The site on the UPF0102 protein ACIAD1132 poses a mixed chemical problem. Nonpolar side chains from a helix, a strand and the C-terminal tail lie among glutamines and backbone groups, so a binder must cover a greasy surface without leaving the polar atoms unpaired. Structures and binding outcomes here are all model predictions, and experiments might show otherwise.

Target sequence: MPDMKPVQDIHAHHLGKWAENQALNILQANGFKLVIRNFHSRVGEIDLIVAKADELIFVEVKARTLGSYAAANEVLLVSQQRKIIKTAQYFLNRYPDYQQFYCRFDVICFDFPHKIAKTVQQDFSKLRYDQQWIENAFTL

Starting minibinder, 84 residues: MAFRFDFKDPKDFLAFLALLAAFRAWRRAKGKAERRRRRRELREILRSFREAMRNKKNPFSRQQIFLFNLVFFEFLLEELEDEQ

Co-folded model of the target and the binder:
């Protein structure tokens, strides 16, 4: 396996940050206000926490490419889901004003149906991609 | 903080009592078959409670919503542990 970690990590970081910005724009365009971004706990992180009226959403953002190490149907591992739920509990304990909100977990995905050349321009907005907002991704 | 139940609609009060009873039964279940059965019951009640909270003026007190969130998060964590 070629040593792609340094280059791949930098490229994946830029794609991930772009995806978080796009997801926040989508959420704000739908009337949600940012509560906190990149909320960390001892056990995990939540990408975006947003609120509208009496609703509080814990949002995980995913960007996926064809042929990447993260396959298209590998959306969210069980271990990642557990960390997100526990981190949400930490958030509610730390910010009790939100304990009475209707809480849910959403995933926003950006799927690029092709390989992205790592030496090409960094403007992901000019590339083709599909976006999907999965409401109640951790559902009953 | 003591929980207060301030229901204006008897159906909402009964739904909250059903949530508490289902949660208690699930936590006390012995053996895998009973635990799976109680978890199915709890899931259906949680779905009904969430629909009630979404689809009309929220009839539930802050403390009831807080308890629902605690039960909901614990339920989700248990679902993930059973996938081991």
């Amino acid at each position: 396996m070629p040593d792609m970690k340094p280059v791949q990590d930098i490229h994946a970081h830029h794609l991930g940050k772009w995806a978080e910005n796009q997801a926040l724009n989508i959420l704000q365009a739908n009337g949600f206000k940012l509560v906190i971004r990149n909320f960390h706990s001892r056990v995990g992180e939540i990408d975006l926490i947003v609120a509208k009226a009496d609703e509080l959403i814990f949002v995980e953002v995913k960007a996926r490419t064809l042929g990447s190490y993260a396959a298209a149907n590998e959306v969210l591992l069980v271990s990642q889901q557990r960390k997100i739920i526990k981190t949400a509990q930490y958030f509610l304990n730390r910010y009790p004003d939100y304990q009475q909100f209707y809480c849910r977990f959403d995933v926003i995905c950006f799927d690029f149906p092709h390989k992205i050349a790592k030496t090409v321009q960094q403007d992901f907005s000019k590339l083709r991609y599909d976006q999907q907002w999965i409401e109640n991704a951790f559902t009953l | 903080m003591a929980f207060r139940f301030d229901f204006k609609d008897p159906k909402d009060f009964l739904a909250f009592l059903a949530l508490l009873a289902a949660f208690r039964a699930w936590r006390r279940a012995k053996g895998k078959a009973e635990r799976r059965r109680r978890r199915r019951e709890l899931r259906e009640i949680l779905r009904s409670f969430r629909e009630a909270m979404r689809n009309k003026k929220n009839p539930f007190s802050r403390q009831q919503i807080f308890l629902f969130n605690l039960v909901f998060f614990e339920f989700l964590l248990e679902e993930l542990e059973d996938e081991q």

The binder's third helix runs along the target's helix and strand, while its second helix meets target Tyr102, Asn136 and the terminal Leu140. Each variant is made from, and compared with, the incumbent, the best design up to that point.

## Variant 1

In R50P+F73L, the outgoing binder Arg50 hydrogen-bonds to target Tyr102 and Asn136, and Phe73 fills a patch formed by target Ile85, Ala88, Gln89, Leu92, Cys103 and Phe105. Predicted affinity is about level, and the starting design stays. Pro50 touches only Tyr102, while Leu73 keeps Ile85, Gln89 and Phe105. The lost contacts may be dispensable, or offset by new ones such as binder Phe68 against target Tyr102.

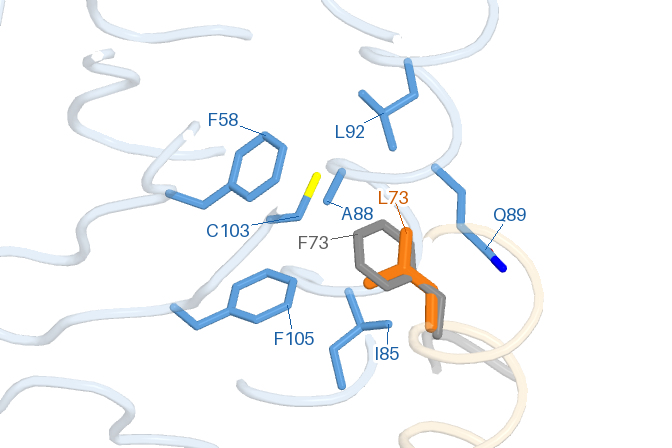
F73L near target Ile85, Gln89 and Phe105, with the old side chain gray, the new one orange and target residues blue. Only one of the repeated predictions is pictured each time, with dashes for its possible hydrogen bonds; some don't hold up in repeat predictions, and the text doesn't count them.

## Variant 2

L46M+R50V+R54V+N69Y replaces binder Leu46, which rests on target Leu140, along with Arg50, the uninvolved Arg54, and Asn69, which hydrogen-bonds to the backbone of target Gln99 and Phe101. The modelled interaction is greatly weakened. No reliable pose emerges, so any cause is conjectural, but tyrosine is probably too bulky to reproduce the close backbone pairing of asparagine.

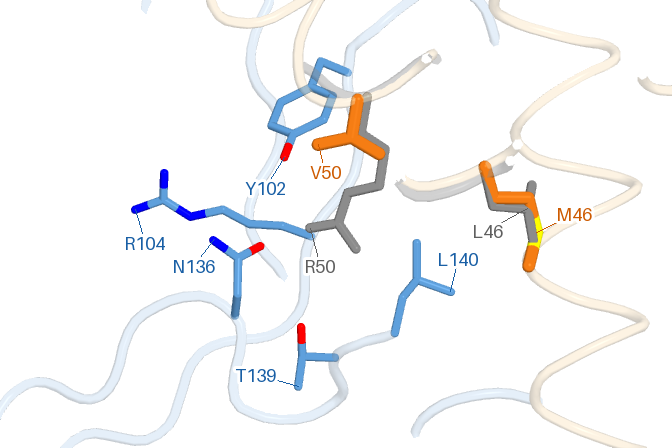
R50V and L46M, overlaid on the incumbent's pose, near target Tyr102, Asn136 and Leu140.

## Variant 3

R47E+F73S+E74Y+L80M alters binder Arg47, bonded to the backbone of target Leu140; Phe73 in its patch; Glu74, bonded to target Gln89; and Leu80, against target Val78, Gln81 and Arg82. Relative to the incumbent, this binder shows a large loss of predicted affinity. Its placement is again uncertain. Serine would leave the nonpolar patch uncovered, and Glu47 could repel the target's terminal carboxylate.

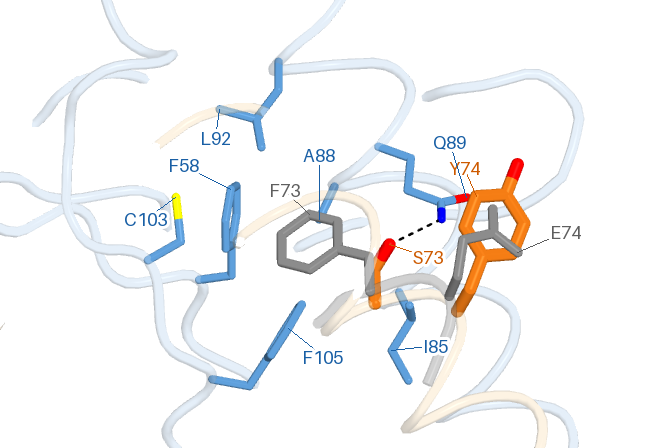
F73S and E74Y with target Ile85, Gln89, Leu92 and Phe105.

## Variant 4

F66R+E83R changes two third-helix residues: Phe66 leans on target Gln99, and Glu83 grazes target Val78. The pair yields a binder predicted to grip more firmly, and it becomes the incumbent. Arg66 hydrogen-bonds to Gln99 and also lies against target Gln100, whereas Arg83 only brushes target Gln81. A long polar side chain plausibly suits this glutamine rim better than a phenyl ring, though neither replacement is tested alone.

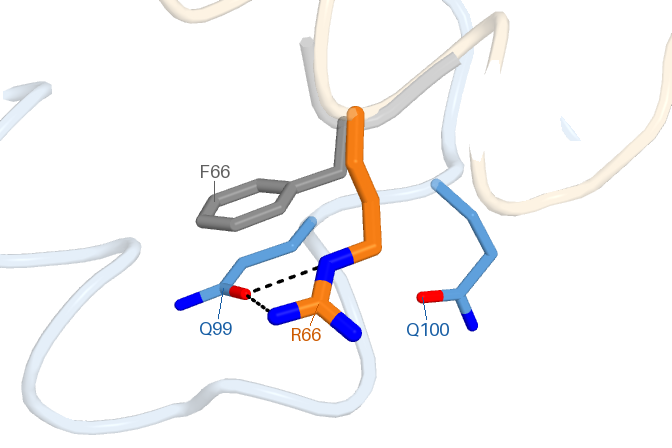
F66R beside target Gln99 and Gln100.

## Variant 5

R47Y+F75V replaces two binder residues that flank target Leu140, Arg47 bonding to its backbone and Phe75 lying against it. The variant is expected to stick worse than the incumbent and is dropped. Tyr47 moves to target Thr139 without a hydrogen bond, while Val75 still reaches Leu140. The missing bond or the smaller side chain could loosen the hold on the tail.

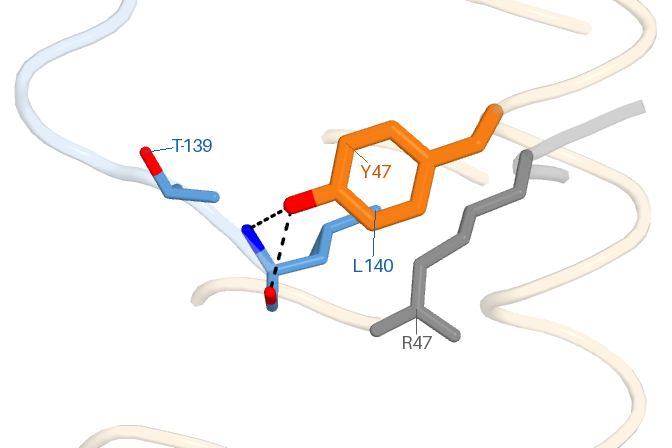
R47Y beside target Thr139 and Leu140.

## Variant 6

R47E+R50K+F72E+L80Y revisits binder Arg47, Arg50 (here bonded to target Asn136) and Leu80, and also replaces Phe72, which contacts target Leu140. With these changes, the binder is predicted to bind far less avidly. Glu47 forfeits the backbone bond, Glu72 scarcely reaches the target, and binder Leu76 leaves target Phe105. New hydrogen bonds, from Lys50 to the target Cys103 backbone and Tyr80 to target Gln81, apparently cannot make up for a carboxylate in nonpolar surroundings.

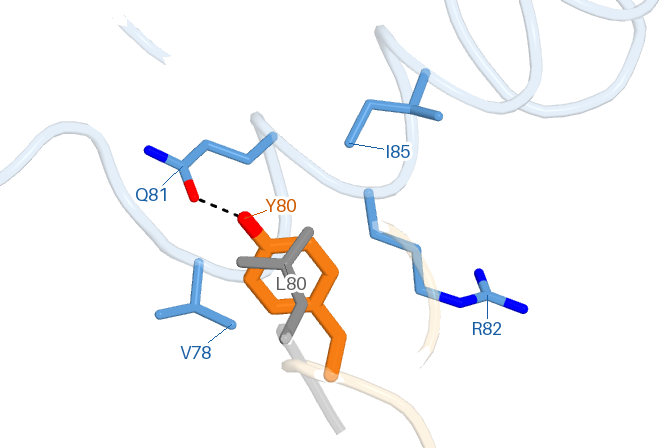
L80Y among target Val78, Gln81, Arg82 and Ile85.

## Variant 7

K56R+I65V+F72W+F73L changes binder Lys56, a loop residue without a steady partner; Ile65, on target Gln100 and Phe101; and the adjacent Phe72 and Phe73. The prediction is near parity, so the incumbent stands. Arg56 forms a salt bridge with target Asp54, Val65 trades Phe101 for Tyr102, and Trp72 spreads over target Cys103, Arg104, Phe105 and Leu140. Leu73 covers less and binder Leu76 loses target Phe138, so gains and losses may cancel.

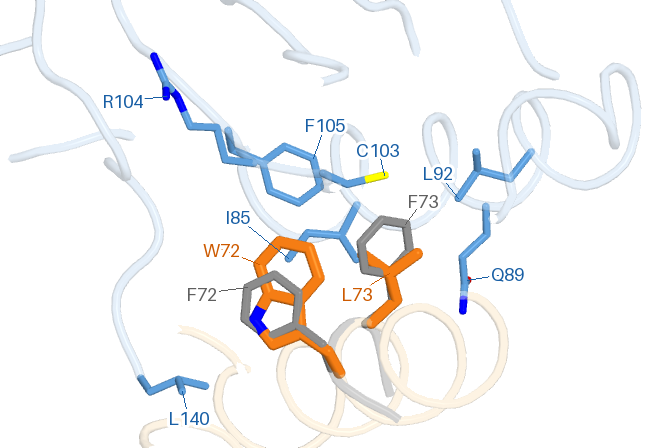
F73L and F72W with target Ile85, Cys103, Arg104, Phe105 and Leu140.

## Variant 8

R47K+F72Y+F73I+L80I makes conservative replacements at the binder's contacts with target Leu140 (Arg47, Phe72), the nonpolar patch (Phe73) and the Val78 end of the helix (Leu80). The computed interaction is weakened, and none is kept. Tyr72 adds target Phe105 and Ile80 exchanges target Arg82 for Ile85, but Lys47 loses the backbone bond and Ile73 retains only target Gln89. Branching near the backbone may stop isoleucine from reaching into the patch as leucine does.

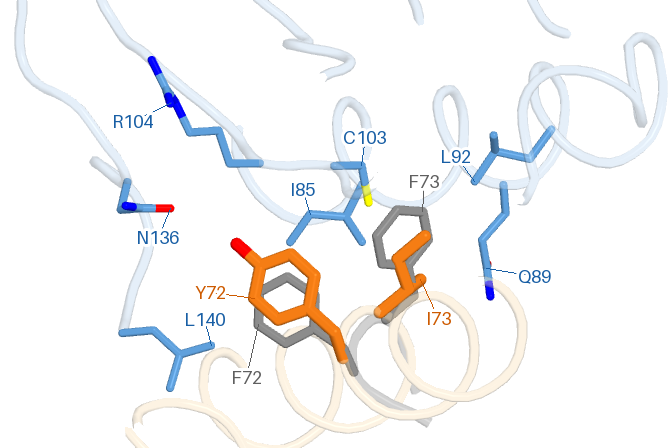
F73I and F72Y with target Ile85, Gln89, Cys103 and Leu140.

## Variant 9

N69V+F72L+F73Q+L76I reworks the middle of the third helix: the backbone-bonding Asn69, both phenylalanines, and Leu76, which sits on target Ile85, Phe105 and Phe138. Against the incumbent, predicted affinity falls sharply. The binder adopts a different pose in which none of the new residues holds a steady contact. Removing polar anchoring and nonpolar bulk together probably leaves too little to locate the helix.

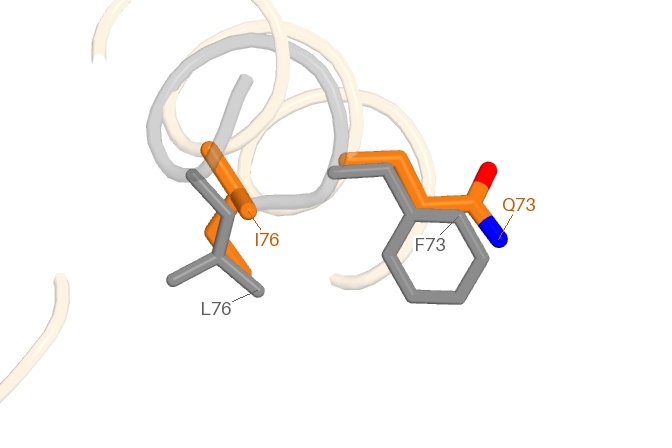
F73Q and L76I, with the incumbent superposed on the variant's pose.

## Variant 10

R43Y+R50E+F75Y+L77V replaces binder Arg43 and Phe75, both on target Leu140; Arg50, on target Asn136; and Leu77, on target Arg82, Ile85 and Lys86. The resulting binder is modelled to grip about as firmly and is not adopted. Both tyrosines and Val77 keep their predecessors' partners, and Glu50 bonds to target Thr139. These positions seem tolerant, and even the lapse of binder Arg47's backbone bond is absorbed.

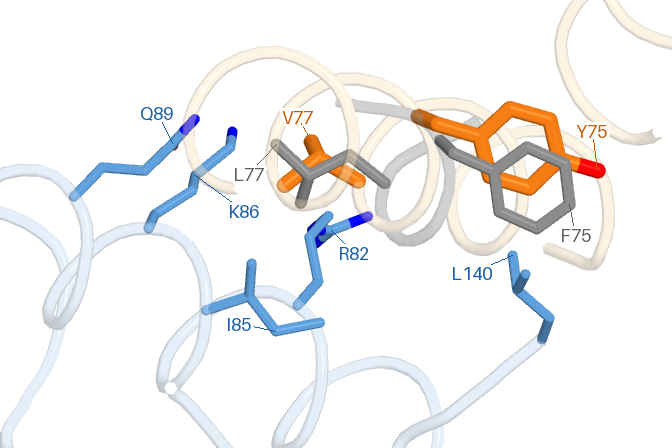
L77V and F75Y with target Arg82, Ile85, Lys86 and Leu140.

## Variant 11

L42V+I65V+F68H+F73L combines two binder residues lacking steady contacts, Leu42 and Phe68, with Ile65 on target Gln100 and Phe101 and Phe73 in the patch. This variant is predicted to stick better and becomes the incumbent. Val42 remains uninvolved, Val65 and His68 both meet target Tyr102, and Leu73 holds target Ile85, Ala88, Gln89 and Phe105. Binder Arg50 and Asn69 gain bonds to the target Cys103 backbone, although Arg66 loses its bond to target Gln99. Smaller side chains may let the helix settle against the strand, but I65V and F73L also occur in the neutral variant 7, and no single replacement can be credited.

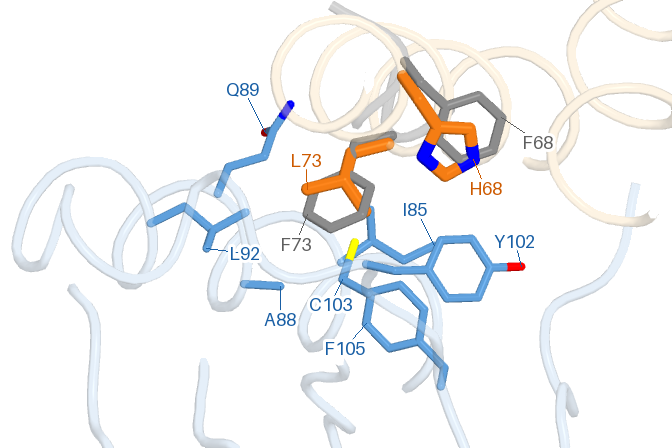
F73L and F68H with target Ile85, Ala88, Gln89, Tyr102 and Phe105.

## Variant 12

A15R+F72Q changes binder Ala15, a first-helix residue with no steady target contact, and Phe72, now bridging target Phe105 and Leu140. With this pair, expected binding is far less avid. The pose changes, Gln72 finds no lasting partner, and Arg15 merely skims Leu140. As in variant 6, a polar residue at 72 is the likely liability, though Arg15 might also disturb the binder's fold.

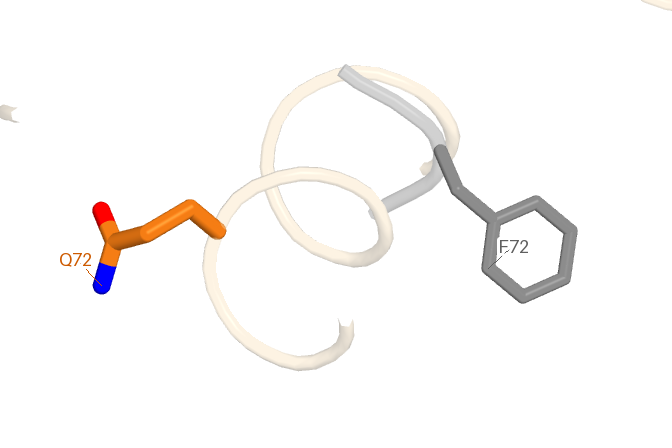
F72Q, with the incumbent superposed on the variant's pose.

## Variant 13

R50P+F60P removes binder Arg50, now bonded to target Tyr102, Asn136 and the Cys103 backbone, and Phe60, a loop residue with no regular partner. Predicted affinity is essentially unchanged, and the incumbent remains. Pro50 only grazes Tyr102, and Pro60 makes no steady contact. As in variant 1, the arginine's bonds seem to add little, perhaps because water can replace them.

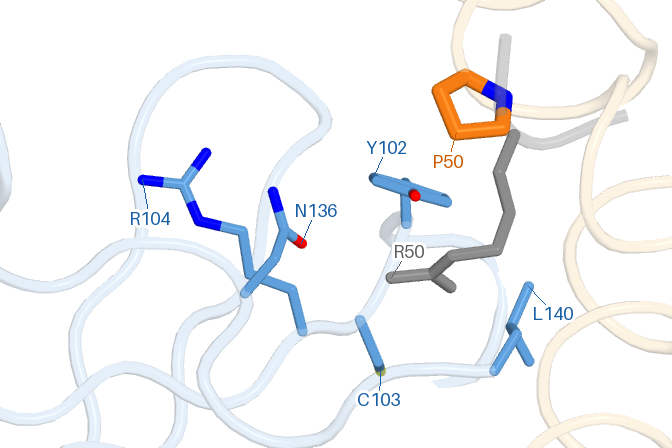
R50P near target Tyr102, Cys103 and Asn136.

## Variant 14

R50K+R62Y+E74D+L76K alters binder Arg50 again, together with Arg62 on target Gln100, Glu74 on target Gln89, and Leu76 on target Ile85, Phe105 and Phe138. The modelled interaction is much weaker. The pose shifts and Lys50 makes only glancing contact, while Tyr62 and Asp74 keep the old partners. Lys76 abandons the nonpolar cluster for the backbone of target Thr139, suggesting that this cluster cannot accommodate a charge.

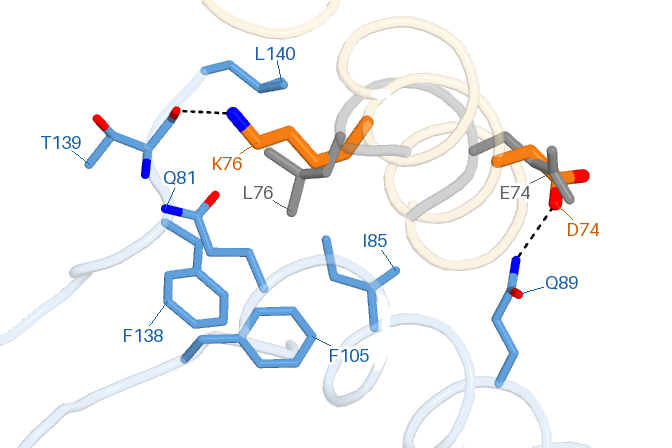
L76K and E74D with target Ile85, Gln89, Phe105, Phe138 and Thr139.

## Variant 15

I45V+R50P pairs a trim of binder Ile45, which has no steady target contact, with removal of Arg50's hydrogen bonds. Compared with the incumbent, the variant shows a loss of predicted affinity and is set aside. Neither new residue engages the target, and binder Leu73 loses target Ala88, as it also does in variant 13. The contacts therefore do not explain the loss; valine might further strain a helix already carrying proline.

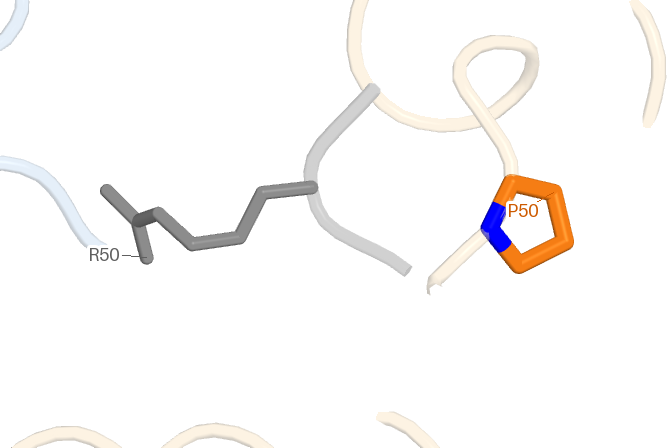
R50P, with the incumbent superposed on the variant's pose.

## Variant 16

L46F+H68F+F72W+L80A replaces binder Leu46 on target Leu140, His68 on Tyr102, Phe72 on Phe105 and Leu140, and Leu80 on Val78, Gln81 and Arg82. It yields a binder computed to grip far less firmly, and it is discarded. Phe46 and Phe68 lack steady contacts, Trp72 leaves Leu140 for target Cys103 and Arg104, and Ala80 hardly reaches the target. Binder Asn69 also loses its Cys103 bond. Since variant 7 tolerates Trp72, the combination of added bulk and a shortened residue 80 is the likelier cause.

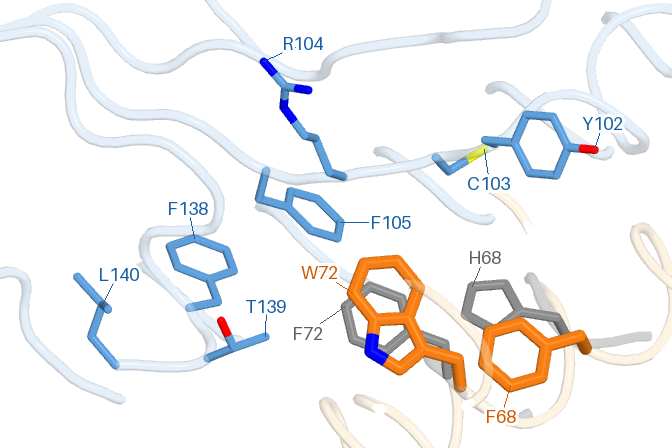
F72W and H68F with target Tyr102, Cys103, Arg104 and Phe105.

## Overall design and site preferences

The best design is variant 11, which carries L42V+I65V+F66R+F68H+F73L+E83R. It is predicted to bind far better than the start, with a confidently modelled interface.

Final sequence: MAFRFDFKDPKDFLAFLALLAAFRAWRRAKGKAERRRRRREVREILRSFREAMRNKKNPFSRQQVRLHNLVFLEFLLEELEDRQ

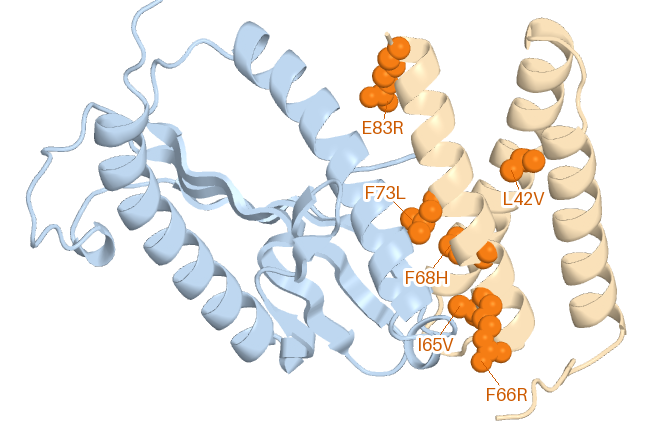
The final complex, with the target pale blue, the binder pale orange and side chains that differ from the start as orange spheres.

Because replacements always come in groups, preferences at single positions are inferences. The predictions favor a nonpolar face on the binder's third helix: Phe72 between target Phe105 and Leu140, leucine or phenylalanine at 73, Leu76 on target Ile85, Phe105 and Phe138, and Leu80 near target Val78. Beside it they favor Asn69 pairing with the target backbone, Arg66 at the glutamine rim, and Val65 with His68 at target Tyr102. Binder positions 43, 50 and 77 appear more forgiving.

The predictions disfavor small polar or charged side chains in that face, and glutamine at 72 or 73 fares no better. Every variant that replaces binder Leu46, Arg47, Asn69, Leu76 or Leu80 also loses predicted affinity, so these are best retained, although Arg47 has no steady contact in the final model. Extra peripheral hydrogen bonds do not appear to compensate for a disrupted nonpolar core.